The target is the thioredoxin domain of methylamine utilization protein MauD from Methylorubrum extorquens.

Target sequence: PDVGDAAPTFDLPDHSGAMVRIGGPSALKRPTLLMFTAPTCPVCDKLFPLIKSIARAEKFSVVMISDGQPDEHQRFLAKHELGDIRYVVSAEVGMAFQVGKIPYGVLLDPEGVIRAKGLTNTREHLESLLEADKS

Starting minibinder: SAEEKLKKILEFFKEGTFPSVFYEADKYYEKGDYKKAFELLKKFIEKYPNFKEILEKNYKKEEVKKIFELLDEIIKELEKLQ

The two are predicted to dock like this:
């Protein structure tokens, strides 16, 4: 799917076992930042404080979509406090959004339409992605 | 050799591919378990047959073509050993 398309939809458990809806209308009626990452990716680890700051501001719902082995996720979650971030493990979501490289961001509007997407290798890349919300 | 071709495939993906299978396969490769490393990659590609097209959106098309040619060569080499 491309910018302007409705995102694919999923209902999956997050790290706590609570169900998360990806795509479709937002229950909180706000935009959603999807961050495709891996627990073993150093760039993703480096960006985590910014992702957490975005989540704390409560302007965006933040869902991290990851892939890897259970012990890798457990170590990541032990190292980082997620706060309001929802953490979902699914290669299938990544393939549906056609994500090949990480870290990768997808910005959804409150109706679940893709507003921006792209690699977020730096703080500036991620910040630029979020500015698409203002258009 | 199959091992050398596998190394080239894994080096291409070291730079942060979303599916973690490449990272996991690289771990087996570094331990010398080349068969396990390749089996992980083969199973993933069979499960997601559109993966080549996904990579072509994120990497240069000629690089992706070469990688899949190496995968095919490894498959053919392993079939001859059976």
């Amino acid at each position: 799917p491309d910018v302007g398309d409705a995102a694919p939809t999923f209902d999956l458990p997050d790290h706590s076992g609570a169900m998360v809806r990806i795509g479709g209308p937002s229950a909180l009626k706000r935009p959603t930042l999807l961050m495709f990452t891996a627990p073993t990716c150093p760039v993703c680890d480096k960006l985590f404080p910014l992702i957490k700051s975005i989540a704390r501001a409560e302007k965006f719902s933040v869902v991290m979509i990851s892939d890897g082995q259970p012990d890798e996720h457990q170590r990541f979650l032990a190292k980082h406090e997620l706060g309001d971030i929802r953490y979902v493990v699914s290669a299938e979501v990544g393939m549906a959004f056609q994500v090949g490289k990480i870290p990768y961001g997808v910005l959804l509007d409150p109706e679940g339409v893709i507003r921006a997407k792209g690699l977020t290798n730096t703080r500036e890349h991620l910040e630029s992605l979020l500015e698409a919300d203002k258009s | 050799s199959a091992e050398e071709k596998l190394k080239k495939i894994l080096e291409f993906f070291k730079e942060g591919t979303f599916p973690s299978v490449f990272y996991e396969a690289d771990k087996y490769y570094e331990k010398g378990d080349y068969k396990k490393a390749f089996e992980l990659l083969k199973k993933f590609i069979e499960k997601y047959p559109n993966f080549k097209e996904i990579l072509e959106k994120n990497y240069k098309k000629e690089e992706v073509k070469k990688i899949f040619e190496l995968l095919d060569e490894i498959i053919k080499e392993l079939e001859k050993l059976q």

All structures here are predicted, and each verdict on binding rests on scoring those models, not on measurement.

## Trial 1: Ile54His

Ile54, in binder helix 4, lies against target Met95 and Gln98. With histidine there, the design is predicted to bind more tightly and becomes the parent sequence. His54 keeps both contacts, reaches target Val99 and hydrogen-bonds to its backbone. That bond, which an isoleucine side chain cannot make, is the likely gain.

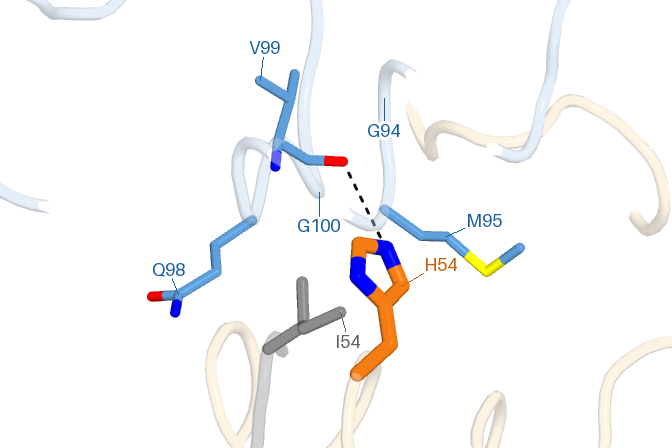
Ile54His, with the old side chain gray, the new one orange, and target residues including Met95, Gln98 and Val99 blue. These views use one predicted model apiece and draw its polar contacts as dashes; the text counts only contacts that most of the models share.

## Trial 2: Thr17Phe

Thr17, in a binder loop, only grazes target Gly100. The mutant is far inferior by the score. The ring brushes target Gly100, Lys101 and Ile102 without settling against any of them, though these light contacts do not explain so large a drop.

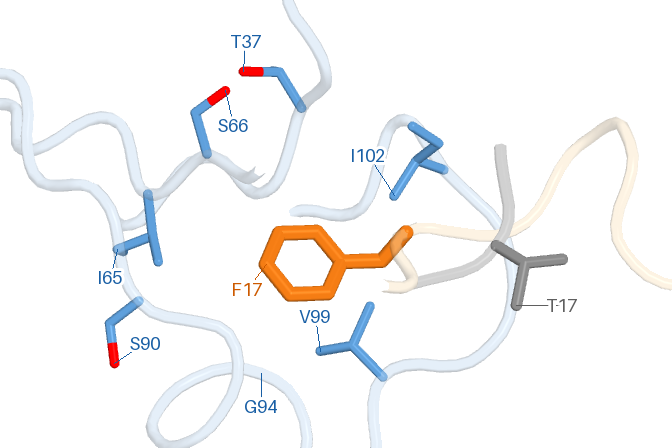
Thr17Phe, with the old binder superposed on the new pose, and target residues including Val99 and Ile102.

## Trial 3: Phe51Tyr

Phe51, in binder helix 4, makes marginal contact with target Met95. Adding a hydroxyl weakens predicted binding. Tyr51 is just as loosely engaged and finds no hydrogen-bond partner on the target, so its hydroxyl may be shedding water without compensation.

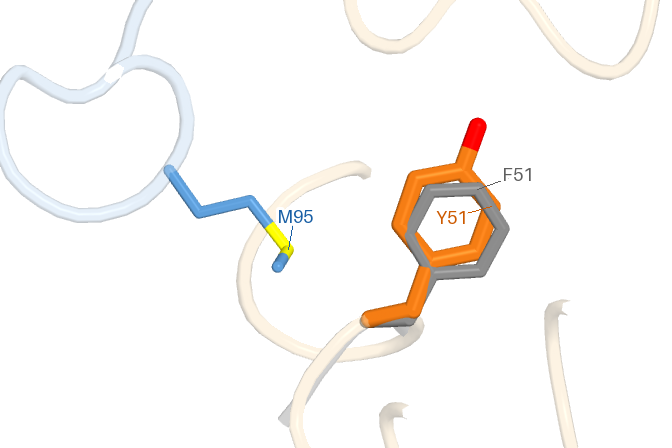
Phe51Tyr beside target Met95.

## Trial 4: Glu24Ser

Glu24, in binder helix 2, rests on target Gln69, close to the like charge of target Glu72. Serine proves inferior by the score. It removes the apparent repulsion and hydrogen-bonds to Glu72, but gives up the packing against Gln69, which may be worth more.

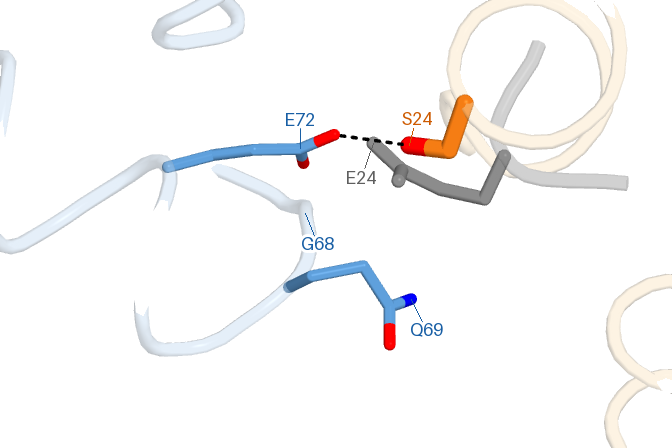
Glu24Ser with target Gly68, Gln69 and Glu72.

## Trial 5: Pro19Lys/Leu40Ser

The binder's loop residue Pro19 sits on target Ala91 and Met95, while its Leu40, in helix 3, has no consistent target contact. The pair is predicted to bind far more weakly, and cannot be placed reliably on the target. A charge on a nonpolar patch or a destabilized helix 3 could each be responsible.

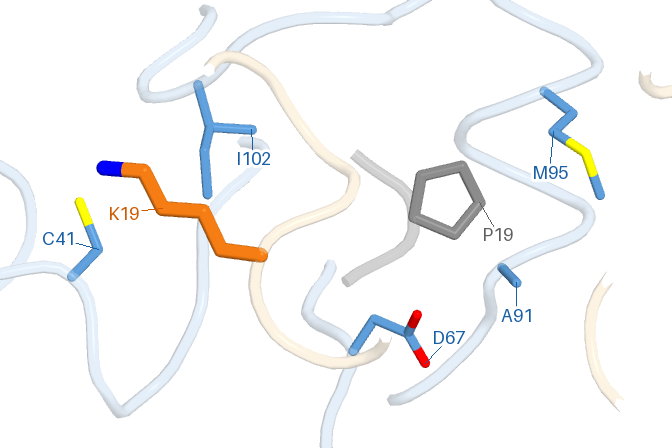
Pro19Lys, superposed on the earlier pose, with target residues including Ala91 and Met95.

## Trial 6: Thr17Trp/His54Ile

Binder Thr17 skims target Gly100, and binder His54 contacts target Met95, Gln98 and Val99. This combination is inferior by the score. Trp17 lies against target Gly100 and Lys101, but Ile54 loses Val99 and its backbone hydrogen bond. Given trial 1, the reversion could account for the decline; tryptophan's own effect is not isolated.

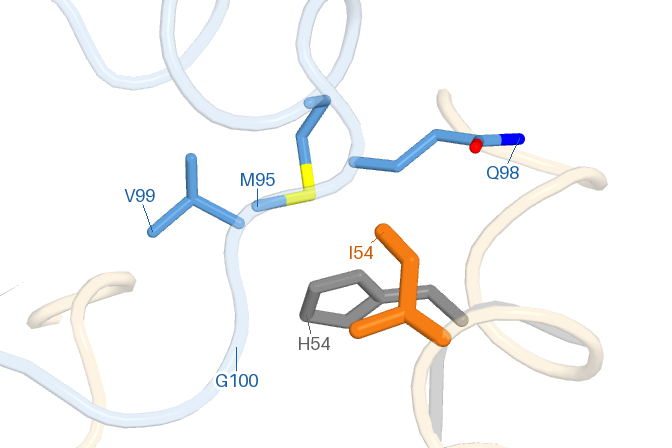
His54Ile, with the old binder superposed on the new pose, near target Met95, Gln98 and Val99.

## Trial 7: Gly16Phe

Gly16, in the binder loop, makes a main-chain hydrogen bond with target Ile102. The score is essentially unchanged, so the parent sequence keeps glycine. Phe16 preserves the bond and adds packing on target Thr40, Cys41, Pro42 and Ile102. Meanwhile binder Tyr23 and Glu24 lose contact with target Thr40 and Gln69 respectively, perhaps cancelling the gain.

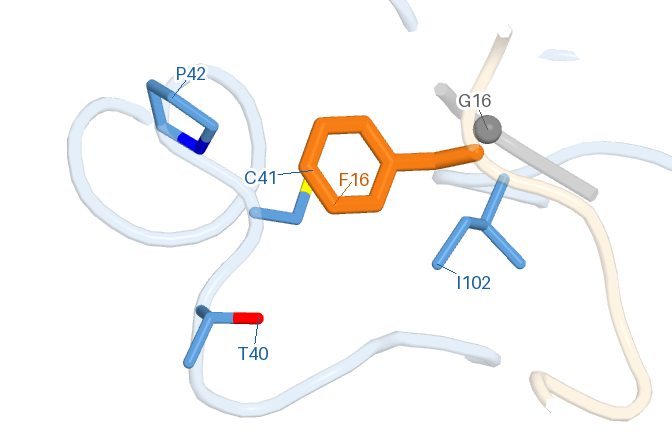
Gly16Phe with target Thr40, Cys41, Pro42 and Ile102.

## Trial 8: Leu40Tyr

Binder Leu40, in helix 3 and without a steady target partner, now changes alone. Predicted binding is much weaker, and no dependable binding mode emerges. The leucine probably supports the binder's own fold, where a larger, more polar ring may not fit.

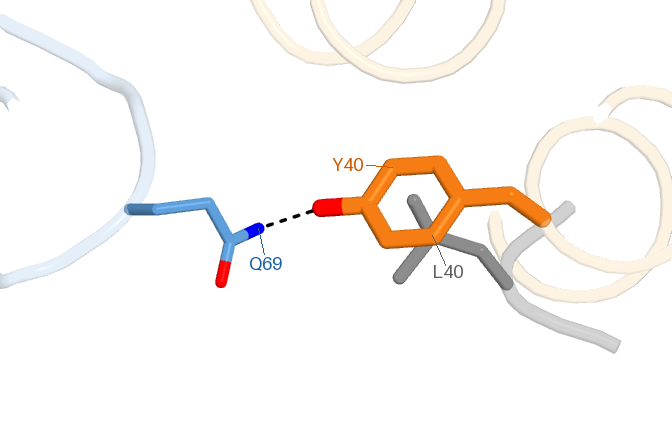
Leu40Tyr, shown with target Gln69.

## Trial 9: Ser20Thr

Ser20, in the binder loop, hydrogen-bonds to target Asp67 through both backbone and side chain, and also to the backbone of target Gly68. Threonine is superior by the score and enters the parent sequence. Both Asp67 bonds survive, while the Gly68 bond goes. The contacts do not explain the gain, although the branched side chain may steady the loop.

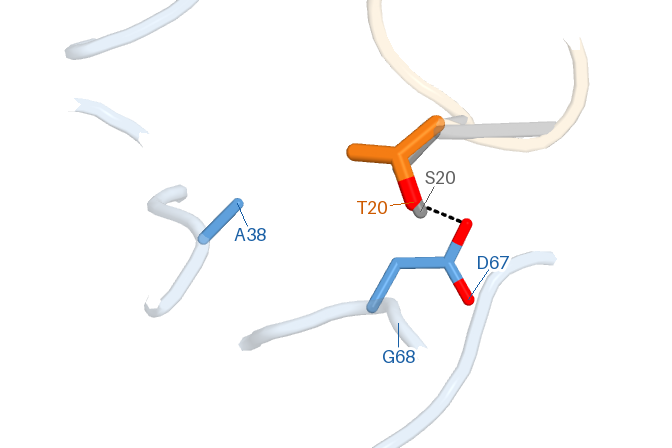
Ser20Thr with target Ala38, Asp67 and Gly68.

## Trial 10: Phe18Asn

The binder's loop residue Phe18 nestles among target Ser66, Asp67, Gly94, Val99 and Ile102, its backbone bonded to that of target Gly100. The asparagine variant is predicted to bind far more weakly, and its placement becomes uncertain. A small amide presumably cannot replace the nonpolar surface that the ring buries in this pocket.

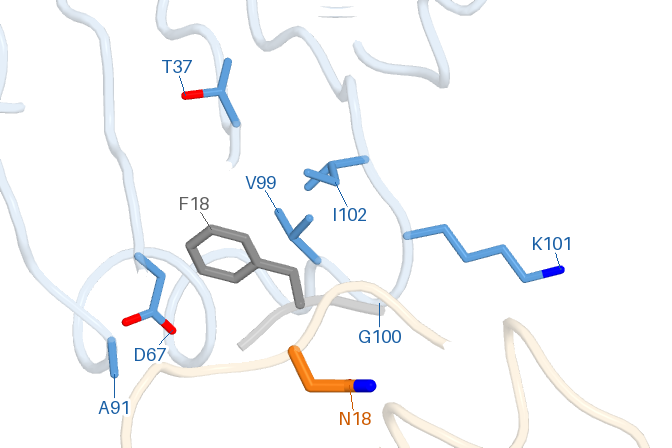
Phe18Asn with target residues including Asp67, Val99, Gly100 and Ile102.

## Trial 11: Phe44Tyr

Phe44, in binder helix 3, leans on target Ala91. By the score, tyrosine is far inferior. The Ala91 contact persists, so lost packing there is not the explanation; the site may be too tight or too sheltered for a hydroxyl.

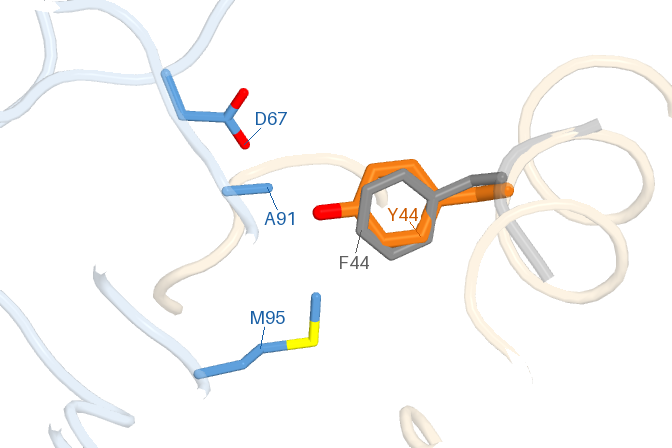
Phe44Tyr with target Asp67, Ala91 and Met95.

## Trial 12: Pro19Phe

Pro19 holds the binder loop against Ala91 and Met95 on a target helix. Predicted binding weakens sharply with phenylalanine. The new ring touches the same two residues, suggesting that hydrophobic contact is not enough and that proline's compact shape or backbone restraint matters.

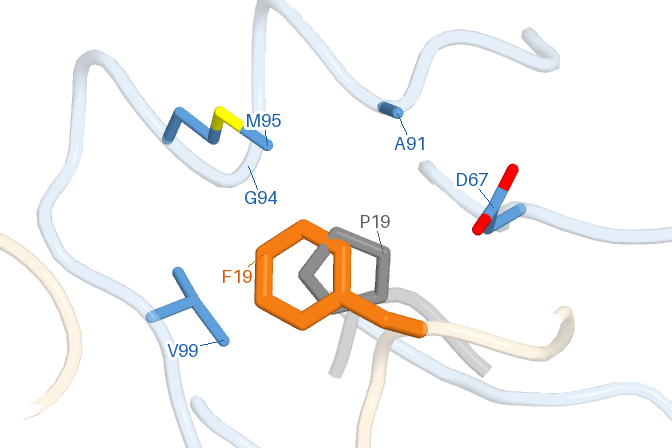
Pro19Phe with target residues including Ala91, Gly94 and Met95.

## Trial 13: Tyr23Gln/Tyr48His

Tyr23, in binder helix 2, touches target Thr40, and Tyr48, in the loop after helix 3, touches target Met95. The double mutant is predicted to bind more tightly and becomes the parent sequence. Gln23 makes no lasting target contact, and binder Gly16 loses its bond to target Ile102. His48 keeps Met95 and adds target Glu92. Histidine may suit that acidic neighbour, but neither mutation can be credited alone.

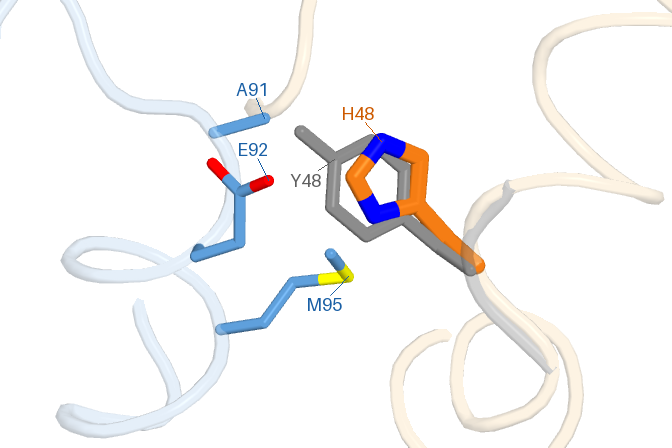
Tyr48His with target Ala91, Glu92 and Met95.

## Trial 14: Gly16Ala/Pro19Ser

In the binder loop, Gly16 now only brushes target Gly100 and Lys101, while Pro19 still covers target Ala91 and Met95. The result is far inferior by the score, with no convincing docked arrangement. Loss of proline's restraint is a plausible cause, in line with trial 12, though the alanine may contribute.

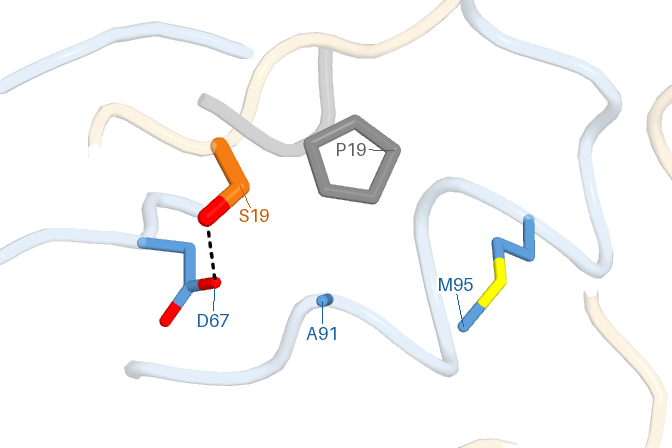
Pro19Ser with target Asp67, Ala91 and Met95.

## Trial 15: Phe44Tyr/Phe51Ile

Binder Phe44 and Phe51, in helices 3 and 4, meet target Ala91 and Met95 respectively. Changing both gives much weaker predicted binding. Ile51 stays on Met95, while Tyr44 trades Ala91 for a hydrogen bond to target Asp67. Since Phe44Tyr is very costly alone, it probably dominates here despite the new bond.

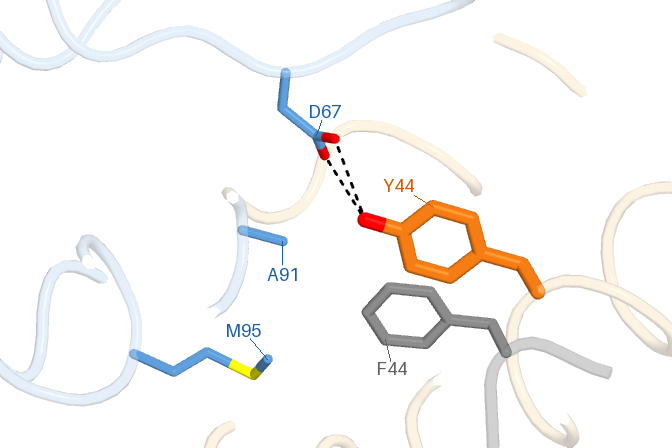
Phe44Tyr near target Asp67, Ala91 and Met95.

## Trial 16: His54Met

From binder helix 4, His54 spans target Met95, Gln98 and Val99 and bonds to the Val99 backbone. Methionine is far inferior by the score. It touches all three and target Gly100 as well, but lacks the hydrogen bond. As with isoleucine, nonpolar packing seems a poor substitute for that interaction.

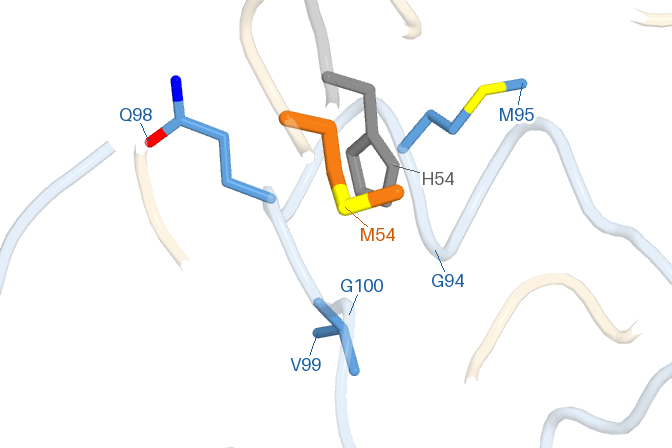
His54Met with target Met95, Gln98, Val99 and Gly100.

## Trial 17: Phe18Arg/Pro19Phe

Binder Phe18 fills the pocket that includes target Phe36, Val99 and Ile102, and its loop neighbour Pro19 lies on target Ala91 and Met95. The variant is predicted to bind far more weakly and has no well-defined position on the target. Pro19Phe is already damaging alone, and burying arginine's charge probably adds to the cost.

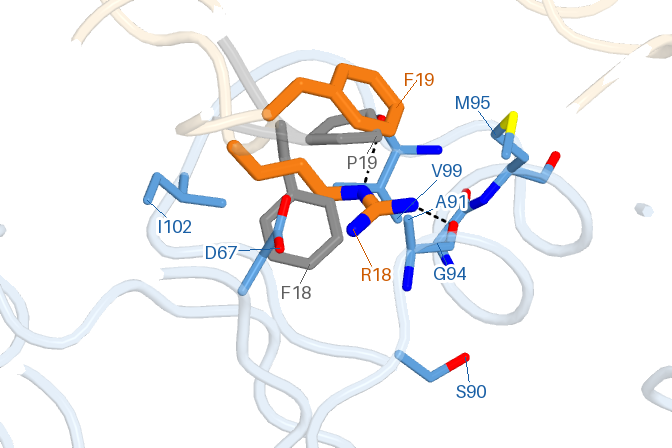
Phe18Arg/Pro19Phe with target residues including Ala91, Met95, Val99 and Ile102.

## Trial 18: Phe38Ile/His54Ile

Phe38, in binder helix 3, has no regular target contact, whereas His54 bonds to the backbone of target Val99. Together the mutations are far inferior by the score. Ile54 again loses Val99, and new hydrogen bonds from binder Lys57 and Asn58 to target Gln98 do not compensate. Ile38 remains disengaged from the target but might disturb the binder's internal packing.

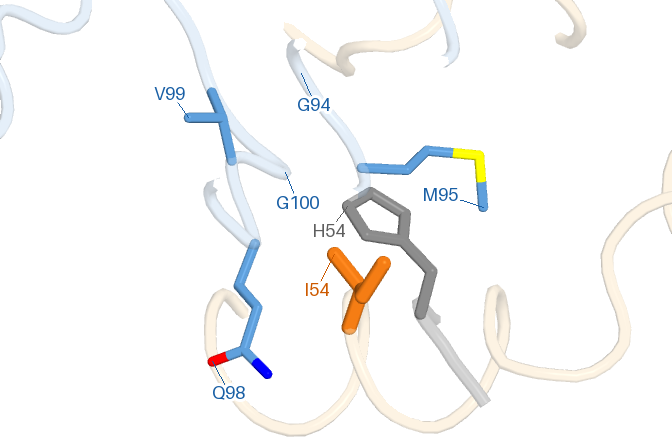
His54Ile with target residues including Met95, Gln98 and Val99.

## Trial 19: Asn58Thr

Asn58, in binder helix 4, rests against target Gly100. Predicted binding is about the same, and the mutation is not kept. Thr58 adds target Lys101, and binder Gly16 regains its bond to target Ile102. However, binder Phe18 and Phe51 lose their packing on target Val99 and Met95 respectively, so the changes may balance.

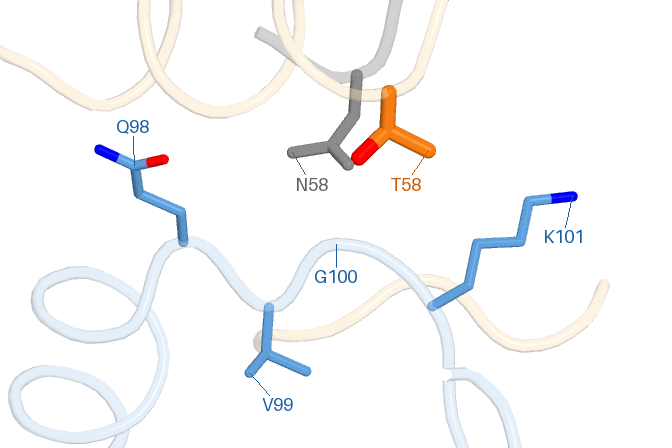
Asn58Thr with target Gln98, Val99, Gly100 and Lys101.

## What this target wants from a binder

The best design carries Ser20Thr/Tyr23Gln/Tyr48His/Ile54His. It is far superior to the start by the score, and its interface is predicted with confidence.

Final sequence: SAEEKLKKILEFFKEGTFPTVFQEADKYYEKGDYKKAFELLKKFIEKHPNFKEHLEKNYKKEEVKKIFELLDEIIKELEKLQ

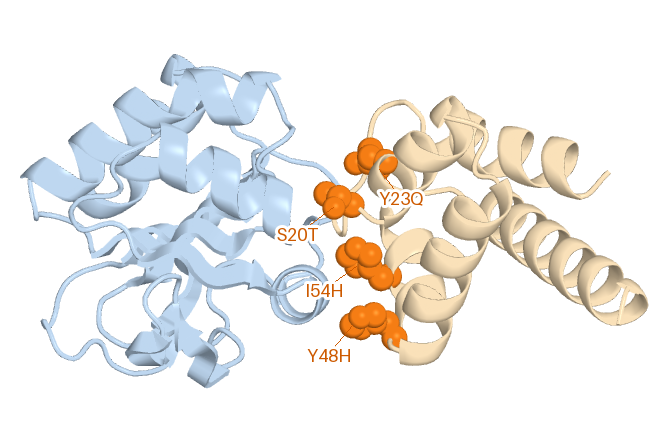
The final complex, with the target pale blue, the binder pale orange and the side chains that differ from the start as orange spheres.

The predictions favor an interface built around binder loop positions 18 to 20. Phenylalanine at 18 fills the pocket by target Phe36, Val99 and Ile102 and pairs its backbone with target Gly100. Proline at 19 fits against target Ala91 and Met95, and threonine at 20 offers a hydroxyl to target Asp67.

Around that loop, the models prefer phenylalanine to tyrosine at binder positions 44 and 51, facing target Ala91 and Met95. At 54 they favor histidine, apparently for its hydrogen bond to the backbone of target Val99. Binder Gln23 and His48 are favored as a pair, and Glu24 is preferred to serine despite its acidic neighbour on the target.

The predictions argue against polar or charged residues at 18, replacing Pro19, large aromatic residues at 17 and purely nonpolar side chains at 54. They also favor keeping binder Leu40, probably for the fold. Extra contacts alone are a poor guide: those added at 16 and 58 leave predicted binding about where it was.